Variants of an antibody Fv against a bacterial CaMKII association-domain protein

Target sequence: MTKRSQQEVMETLERLLHAIYCQDIDTYRELVADDVSSFEAETPARIDTLDFHLHYMRQQKVVRPPSAQYRLDIVNPRVQVYGNVAIATYTLVVTRSGENGILFTTTNETRVFVREDGRWLMVHFHKTPIGSYTA

Starting Fv: VH: QVQLVQSGAEVKKPGASVKVSCKAFGYTFTLYAIHWVRQAPGQGLEWVGWILPYNGKTKYAQKFQGRVTMTRDTSISTAYMELSRLRSDDTAVYYCARGRGVILSTSFGVWGQGTMVTVSS VL: DIQMTQSPSSVSASVGDRVTIACRASQDIIFFLNWYQQRPGKAPQLLIYAASNLQSGVPSRFSGSGSGTDFTLTINSLQPEDFATYYCQQSLLEPLTFGGGTKLEIK

In silico complex, binder last:
Amino acid sequence: MTKRSQQEVMETLERLLHAIYCQDIDTYRELVADDVSSFEAETPARIDTLDFHLHYMRQQKVVRPPSAQYRLDIVNPRVQVYGNVAIATYTLVVTRSGENGILFTTTNETRVFVREDGRWLMVHFHKTPIGSYTA
Amino acid sequence: QVQLVQSGAEVKKPGASVKVSCKAFGYTFTLYAIHWVRQAPGQGLEWVGWILPYNGKTKYAQKFQGRVTMTRDTSISTAYMELSRLRSDDTAVYYCARGRGVILSTSFGVWGQGTMVTVSS
Amino acid sequence: DIQMTQSPSSVSASVGDRVTIACRASQDIIFFLNWYQQRPGKAPQLLIYAASNLQSGVPSRFSGSGSGTDFTLTINSLQPEDFATYYCQQSLLEPLTFGGGTKLEIK
């Protein structure tokens, strides 16, 4: 495990979360493996492949209120590095604000990255919902 | 070395405008909101607003709405705050601050050194 | 707007002392509470985020606790560099608001 690898994974995670919540599909495609898999918080089954995740992301874009603003708080992050594999774990607090008030959600997240061709790609993630609150 | 470097002190007359710059170093400028916070001499901290450098979107505290304009130039990784129709109670140190997390984090992990703006007749 | 009330407004203490600073929010802010240190003539620096999480590079003698409306910053075994003003800040709702500050002075 190296400090440099942990820093690189954290930078990749930050770019990835930015891409997800700003709906930057080009950056998302750059950071995610073709064979990615996940357990999303709101789906009962595993989602497989980059194409499916892109369709899911595009679907979320269509239903998202146009005025919505997001805040992300990455709480207590940890990166474990095992050769060319890294596991990032953290609690994510997402606050969405818009015309109809503020919603925040809290999830525990695990994202798994592999290093390929000098860059880290996400190959798996799992979201465990903790709670939500409307203000 | 993540760092925010602000422009120098300014002395202005009432009714004038001031524009403070905040140049970012050591990180990807477009990933993080820039907040502006001010502190009058001997006083506490007051939030002015934020800009998202990614798309230029802004939000201002109601007290400053109509008098403040926040902009950025992503080609030089610099944010700006302009305050117009200055009055003596705008005398303060103005800080830029970056969120700890990406997008619109409200925990200010990195601060500029501050810019003293003095408004006097 | 959410009002943040700090107490005490000042405290005198000696090197080695344990100091606690209280912050109360006018409404439930859950854990959306930050603590900052400001040395004279310097910018604030983040100490604690999300009520209890230590910012990277902050000494372990600092700790935060609380949730809801009542929060505490604790400094164990004060050092000379800890004499400064401390601010809490709620991070739940805009406008973001700060407590009035607590000045920690050498006795």

The target is a bacterial protein containing a calcium/calmodulin-dependent protein kinase II (CaMKII) association domain. The site combines a helix bearing target Glu14, His18, Tyr21 and Cys22, a strand running from Gln69 to Val75, and a hydrophobic patch formed by Val93, Ile102 and Phe104. In the starting Fv, CDR-H1 and CDR-H2 meet the helix, CDR-H3 bridges helix and strand, and the light chain covers the patch. Residues are numbered sequentially along each chain, not by an antibody scheme. All structures and outcomes here come from computation, and no affinity has been measured. Each mutant is compared with its parent, the best design up to that point.

1. Heavy-chain Leu31Gln with heavy-chain Leu104Gln gives a predicted loss. In the parent, Leu31 of CDR-H1 rests against target Arg15 and His18, and Leu104 of CDR-H3 lies against target Arg71. The mutant cannot be placed reliably on the target. Leucine may cover the nonpolar parts of these side chains better than glutamine does, but the effects of the two replacements cannot be separated. Neither is kept.

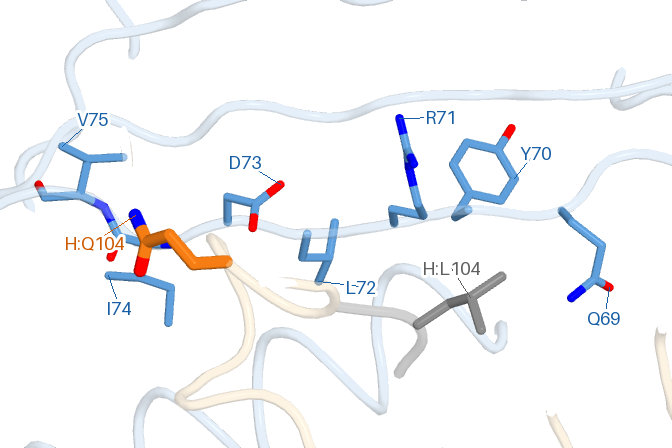
Heavy-chain Leu104Gln is overlaid on the parent's pose, with the old side chain in gray, the new one in orange and target Gln69 to Val75 in blue. In every panel, a dashed line is a polar contact in that particular model; the description keeps to bonds found in a majority of the models.

2. Heavy-chain Tyr54Phe, in CDR-H2, is expected to hurt. The parent's tyrosine contacts target His18 and Cys22 on the helix, whereas the mutant has no dependable binding geometry. Only the hydroxyl is removed, which suggests that it contributes, although the modelled contacts show no hydrogen bond to explain why. Tyrosine stays.

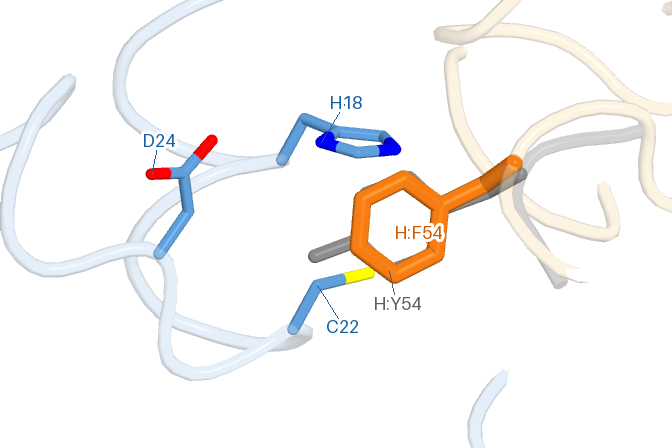
Heavy-chain Tyr54Phe is shown beside target His18, Cys22 and Asp24.

3. With heavy-chain Tyr54Leu, predicted binding is reduced. Leucine offers target His18 and Cys22 a hydrophobic group with neither ring nor hydroxyl, and its contacts are uncertain because the complex is poorly defined. Taken with the phenylalanine result, this suggests that hydrophobicity alone is insufficient here. The parent is retained.

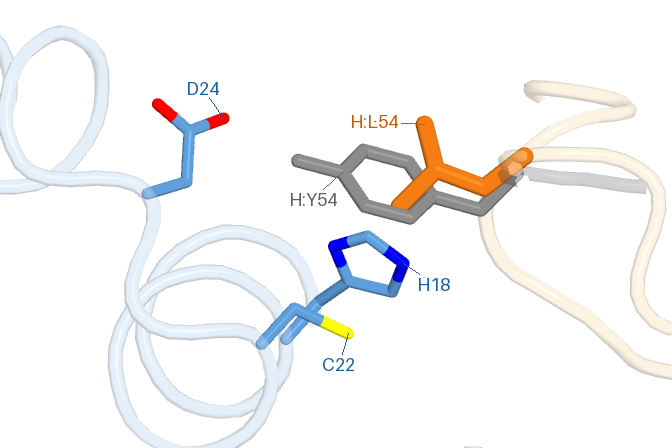
Heavy-chain Tyr54Leu is superimposed on the parent's pose near target His18, Cys22 and Asp24.

4. Light-chain Phe31Leu, in CDR-L1, is predicted to destabilize the complex. Phe31 sits against target Val93 in the parent, and no reliable arrangement emerges with leucine. A broad aromatic ring may reach this part of the hydrophobic patch better than a smaller, branched side chain. The replacement is dropped.

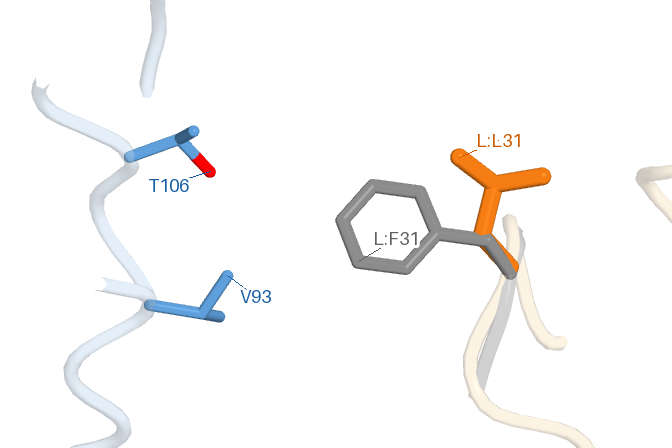
Light-chain Phe31Leu is laid onto the parent's pose beside target Val93 and Thr106.

5. Heavy-chain Thr106Phe, in CDR-H3, produces a large predicted gain. Both residues contact target Arg71, but phenylalanine presents a wider surface and could form a cation–π interaction with the guanidinium group. Nearby, heavy-chain Leu104 gains a backbone-to-backbone hydrogen bond with target Leu72, while heavy-chain Lys57 loses its packing against target Gln69. The ring plausibly helps seat the loop along the target strand. This mutant becomes the parent.

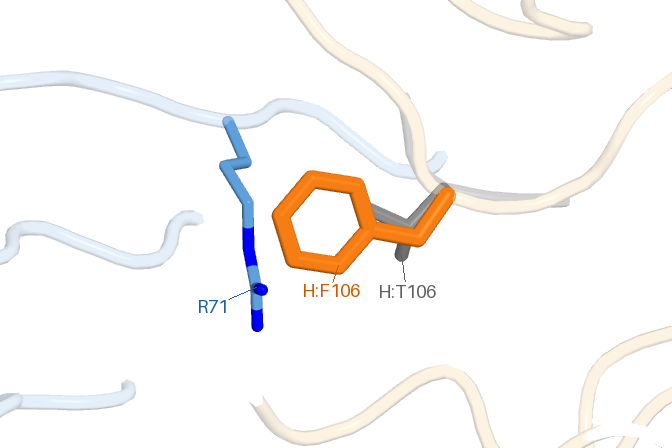
Heavy-chain Thr106Phe is shown with target Arg71.

6. Combining heavy-chain Ile103Phe with light-chain Phe32Gln is expected to hurt. In CDR-H3, Phe103 keeps the isoleucine's contacts with target His18, Tyr21, Cys22 and Leu72 and adds Tyr70. In CDR-L1, Gln32 still meets target Phe104 but no longer reaches Val93. Light-chain Phe31 also leaves target Val93, although light-chain Leu92 picks up target Ile102. Hydrogen bonds from heavy-chain Lys57 to target Gln69 and from light-chain Tyr49 to the target Asn76 backbone disappear. Poorer coverage of the hydrophobic patch is a plausible cause, but either replacement could be responsible, and neither is carried forward.

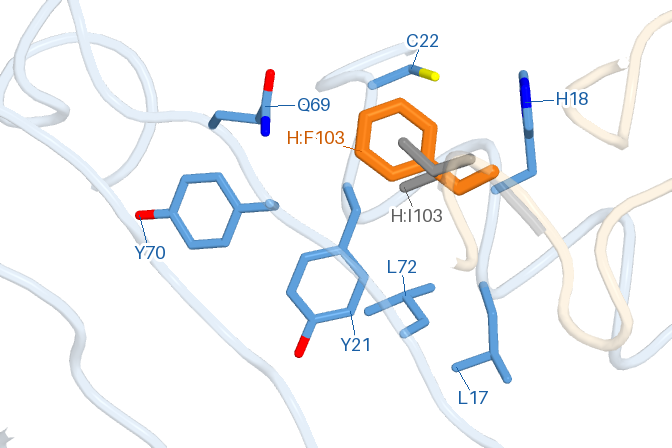
Heavy-chain Ile103Phe appears among target residues including His18, Tyr21, Cys22, Tyr70 and Leu72.

7. Heavy-chain Ser105Arg sharply reduces predicted binding. The parent's serine, in CDR-H3, only grazes target Leu72 and Asp73, and the mutant's position on the target is unresolved. Although arginine could in principle pair with the aspartate, there is probably too little room for it where the loop runs close to the strand. Serine is retained.

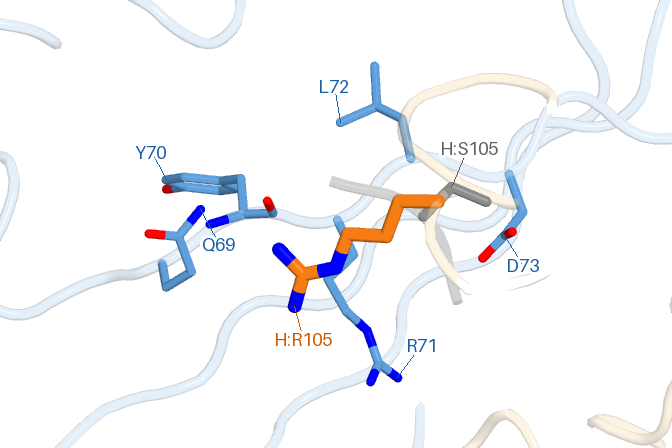
Heavy-chain Ser105Arg is overlaid on the parent's pose along target Gln69 to Asp73.

8. Heavy-chain Val102Lys together with heavy-chain Ile103Trp is predicted to destabilize the complex. In the parent's CDR-H3, Val102 contacts target Glu14, and Ile103 nestles among target His18, Tyr21, Cys22 and Leu72. The mutant docks differently: Lys102 makes a backbone hydrogen bond with target Thr134, and Trp103 has no consistent partner. The larger pair may not fit between helix and strand, though the individual effects are unknown. The parent stands.

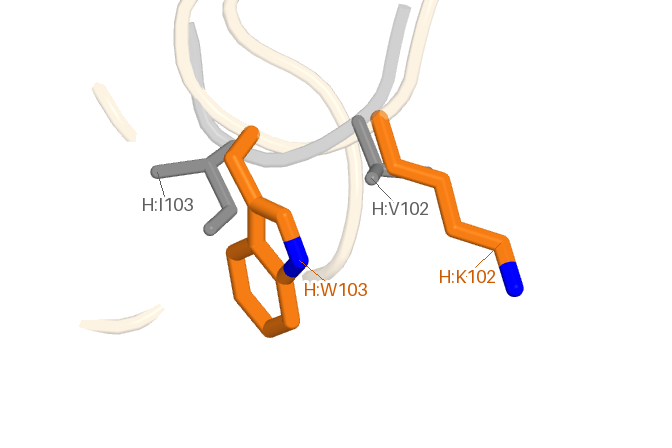
Heavy-chain Val102Lys and Ile103Trp are shown with the parent laid onto the mutant's pose and no target residue near enough to draw.

9. Heavy-chain Leu104Asp paired with light-chain Phe32Ile gives a large predicted loss. The parent's Leu104 lies against target Gln69 and Arg71 and pairs through its backbone with target Leu72, while Phe32 covers target Val93 and Phe104. No trustworthy pose is obtained for the mutant. The cost of burying a carboxylate, the removal of an aromatic ring from the patch, or both could account for the result. Both replacements are discarded.

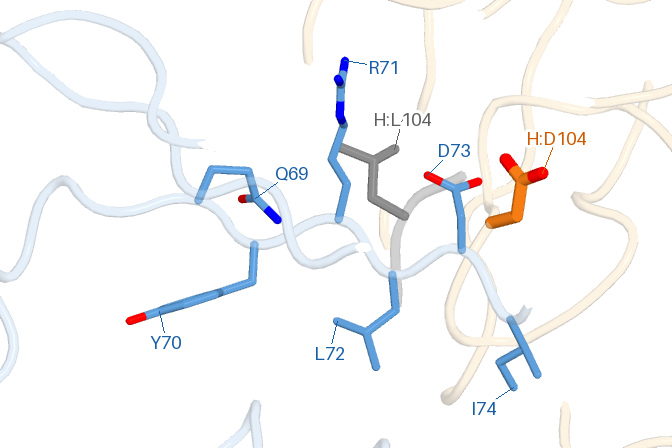
Heavy-chain Leu104Asp is superimposed on the parent's pose beside target Gln69 to Ile74.

10. With heavy-chain Tyr32Asn and light-chain Leu93Tyr, predicted binding is improved. In CDR-H1, Tyr32 hydrogen-bonds to target Glu14, whereas Asn32 makes no persistent contact. In CDR-L3, Tyr93 rests on target Ile102 as the leucine does. Elsewhere, heavy-chain Val102 gains contact with target Leu17 and a backbone-to-backbone hydrogen bond with target Leu72, and light-chain Leu92 reaches target Ile102. Closer seating of CDR-H3 may outweigh the lost hydrogen bond, but this comparison alone cannot credit either replacement. Both pass into the new parent.

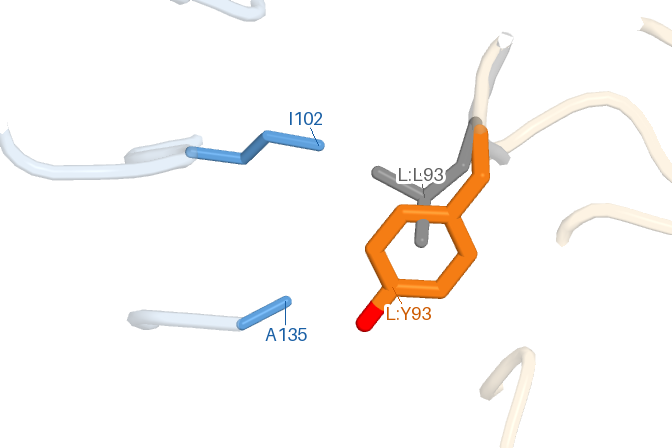
Light-chain Leu93Tyr is shown with target Ile102 and Ala135.

11. Light-chain Tyr93Leu, a reversion, leaves predicted binding essentially unchanged. Either side chain contacts target Ile102. Heavy-chain Ile103 gains target Tyr70 and light-chain Leu92 gains target Phe104, while light-chain Ile30 and Phe31 lose Phe104, and Phe31 also loses target Val93. Because leucine serves about as well as tyrosine, the preceding gain probably owes more to heavy-chain Tyr32Asn, acting indirectly. The parent keeps light-chain Tyr93.

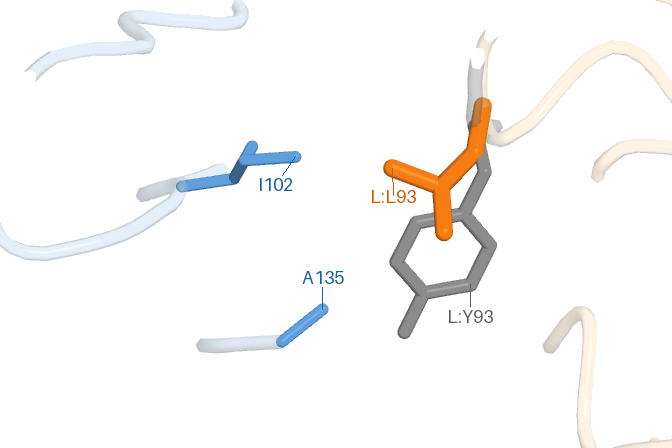
Light-chain Tyr93Leu is shown with target Ile102 and Ala135.

12. Heavy-chain Phe106Asp is expected to hurt severely. It removes the ring that lies against target Arg71, and the mutant lacks a well-defined pose. A salt bridge might seem attractive here, yet aspartate ranks far below phenylalanine, as threonine does. The position appears to reward broad contact with the arginine more than an opposite charge. Phenylalanine stays.

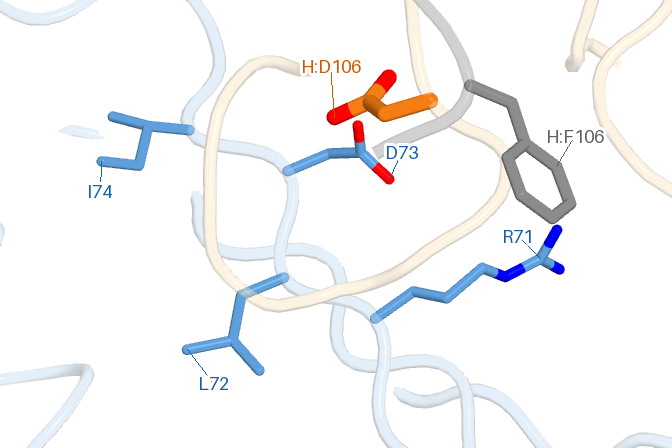
Heavy-chain Phe106Asp is laid onto the parent's pose near target Arg71 to Ile74.

13. Heavy-chain Trp50Gln, in CDR-H2, brings a large predicted loss. The tryptophan makes only marginal contact with target Gln69, and the mutant cannot be positioned with confidence, so direct contacts do not explain the size of the effect. The indole may instead support the neighbouring loops or the junction between the two chains. The parent is kept.

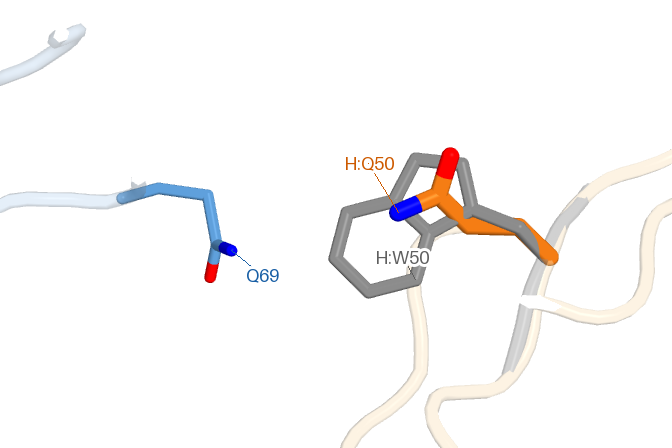
Heavy-chain Trp50Gln is overlaid on the parent's pose beside target Gln69.

14. Heavy-chain Ser105Pro is predicted to destabilize the complex strongly. In the current parent, Ser105 hydrogen-bonds to target Asp73; the mutant's placement is too uncertain to assign contacts. Proline removes the hydroxyl and the backbone NH, and it constrains the loop next to its pairing with target Leu72. Together with the arginine result, this suggests a need for a small polar residue that leaves the backbone undisturbed. The replacement is not kept.

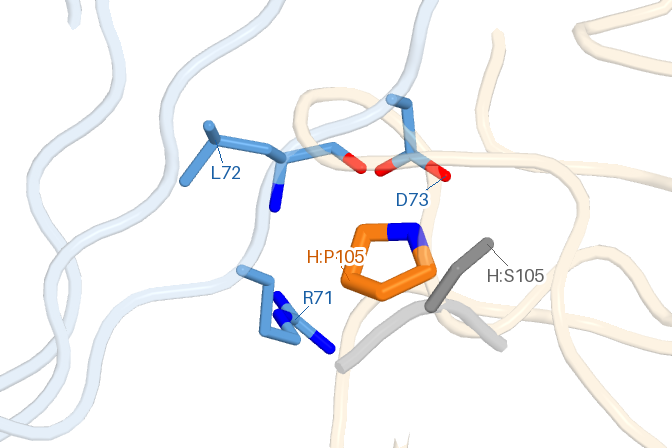
Heavy-chain Ser105Pro is superimposed on the parent's pose with target Arg71, Leu72 and Asp73.

The best design in the series is mutant 10, which carries heavy-chain Tyr32Asn and Thr106Phe and light-chain Leu93Tyr. It shows a large predicted gain over the starting Fv, and its interface is modelled with confidence.

Final Fv: VH: QVQLVQSGAEVKKPGASVKVSCKAFGYTFTLNAIHWVRQAPGQGLEWVGWILPYNGKTKYAQKFQGRVTMTRDTSISTAYMELSRLRSDDTAVYYCARGRGVILSFSFGVWGQGTMVTVSS VL: DIQMTQSPSSVSASVGDRVTIACRASQDIIFFLNWYQQRPGKAPQLLIYAASNLQSGVPSRFSGSGSGTDFTLTINSLQPEDFATYYCQQSLYEPLTFGGGTKLEIK

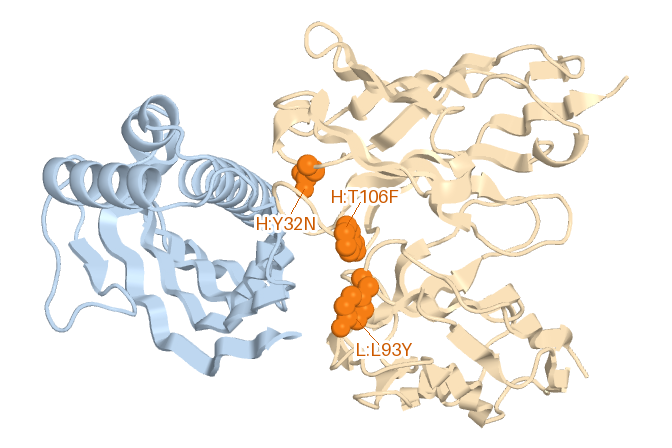
The final complex is shown with the target in pale blue, the Fv in pale orange and the side chains that differ from the start as orange spheres.

The predictions favor a binder whose CDR-H3 lies closely between the target's helix and strand. Heavy-chain Val102 and Leu104 pair through their backbones with target Leu72, and heavy-chain Ile103 fits against target His18, Tyr21 and Cys22. Aliphatic side chains appear to suit these three positions, although each is varied only alongside another replacement. Single replacements give firmer support to a small polar serine at heavy-chain 105, facing target Asp73, and an aromatic ring at heavy-chain 106, against target Arg71.

Around this core, the predictions favor heavy-chain Tyr54 and, less certainly, Leu31 on the helix, with heavy-chain Trp50 preserved despite its marginal contact. Asparagine appears preferable to tyrosine at heavy-chain 32. Aromatic light-chain Phe31 and Phe32 cover target Val93 and Phe104, with the evidence more direct for Phe31, and light-chain 93 accepts leucine or tyrosine against target Ile102. The changes to avoid, on these predictions, are charged residues or proline in the contacting stretch of CDR-H3, even opposite a complementary charge, and probably also extra bulk at heavy-chain 103 and smaller or polar side chains in place of the light-chain phenylalanines.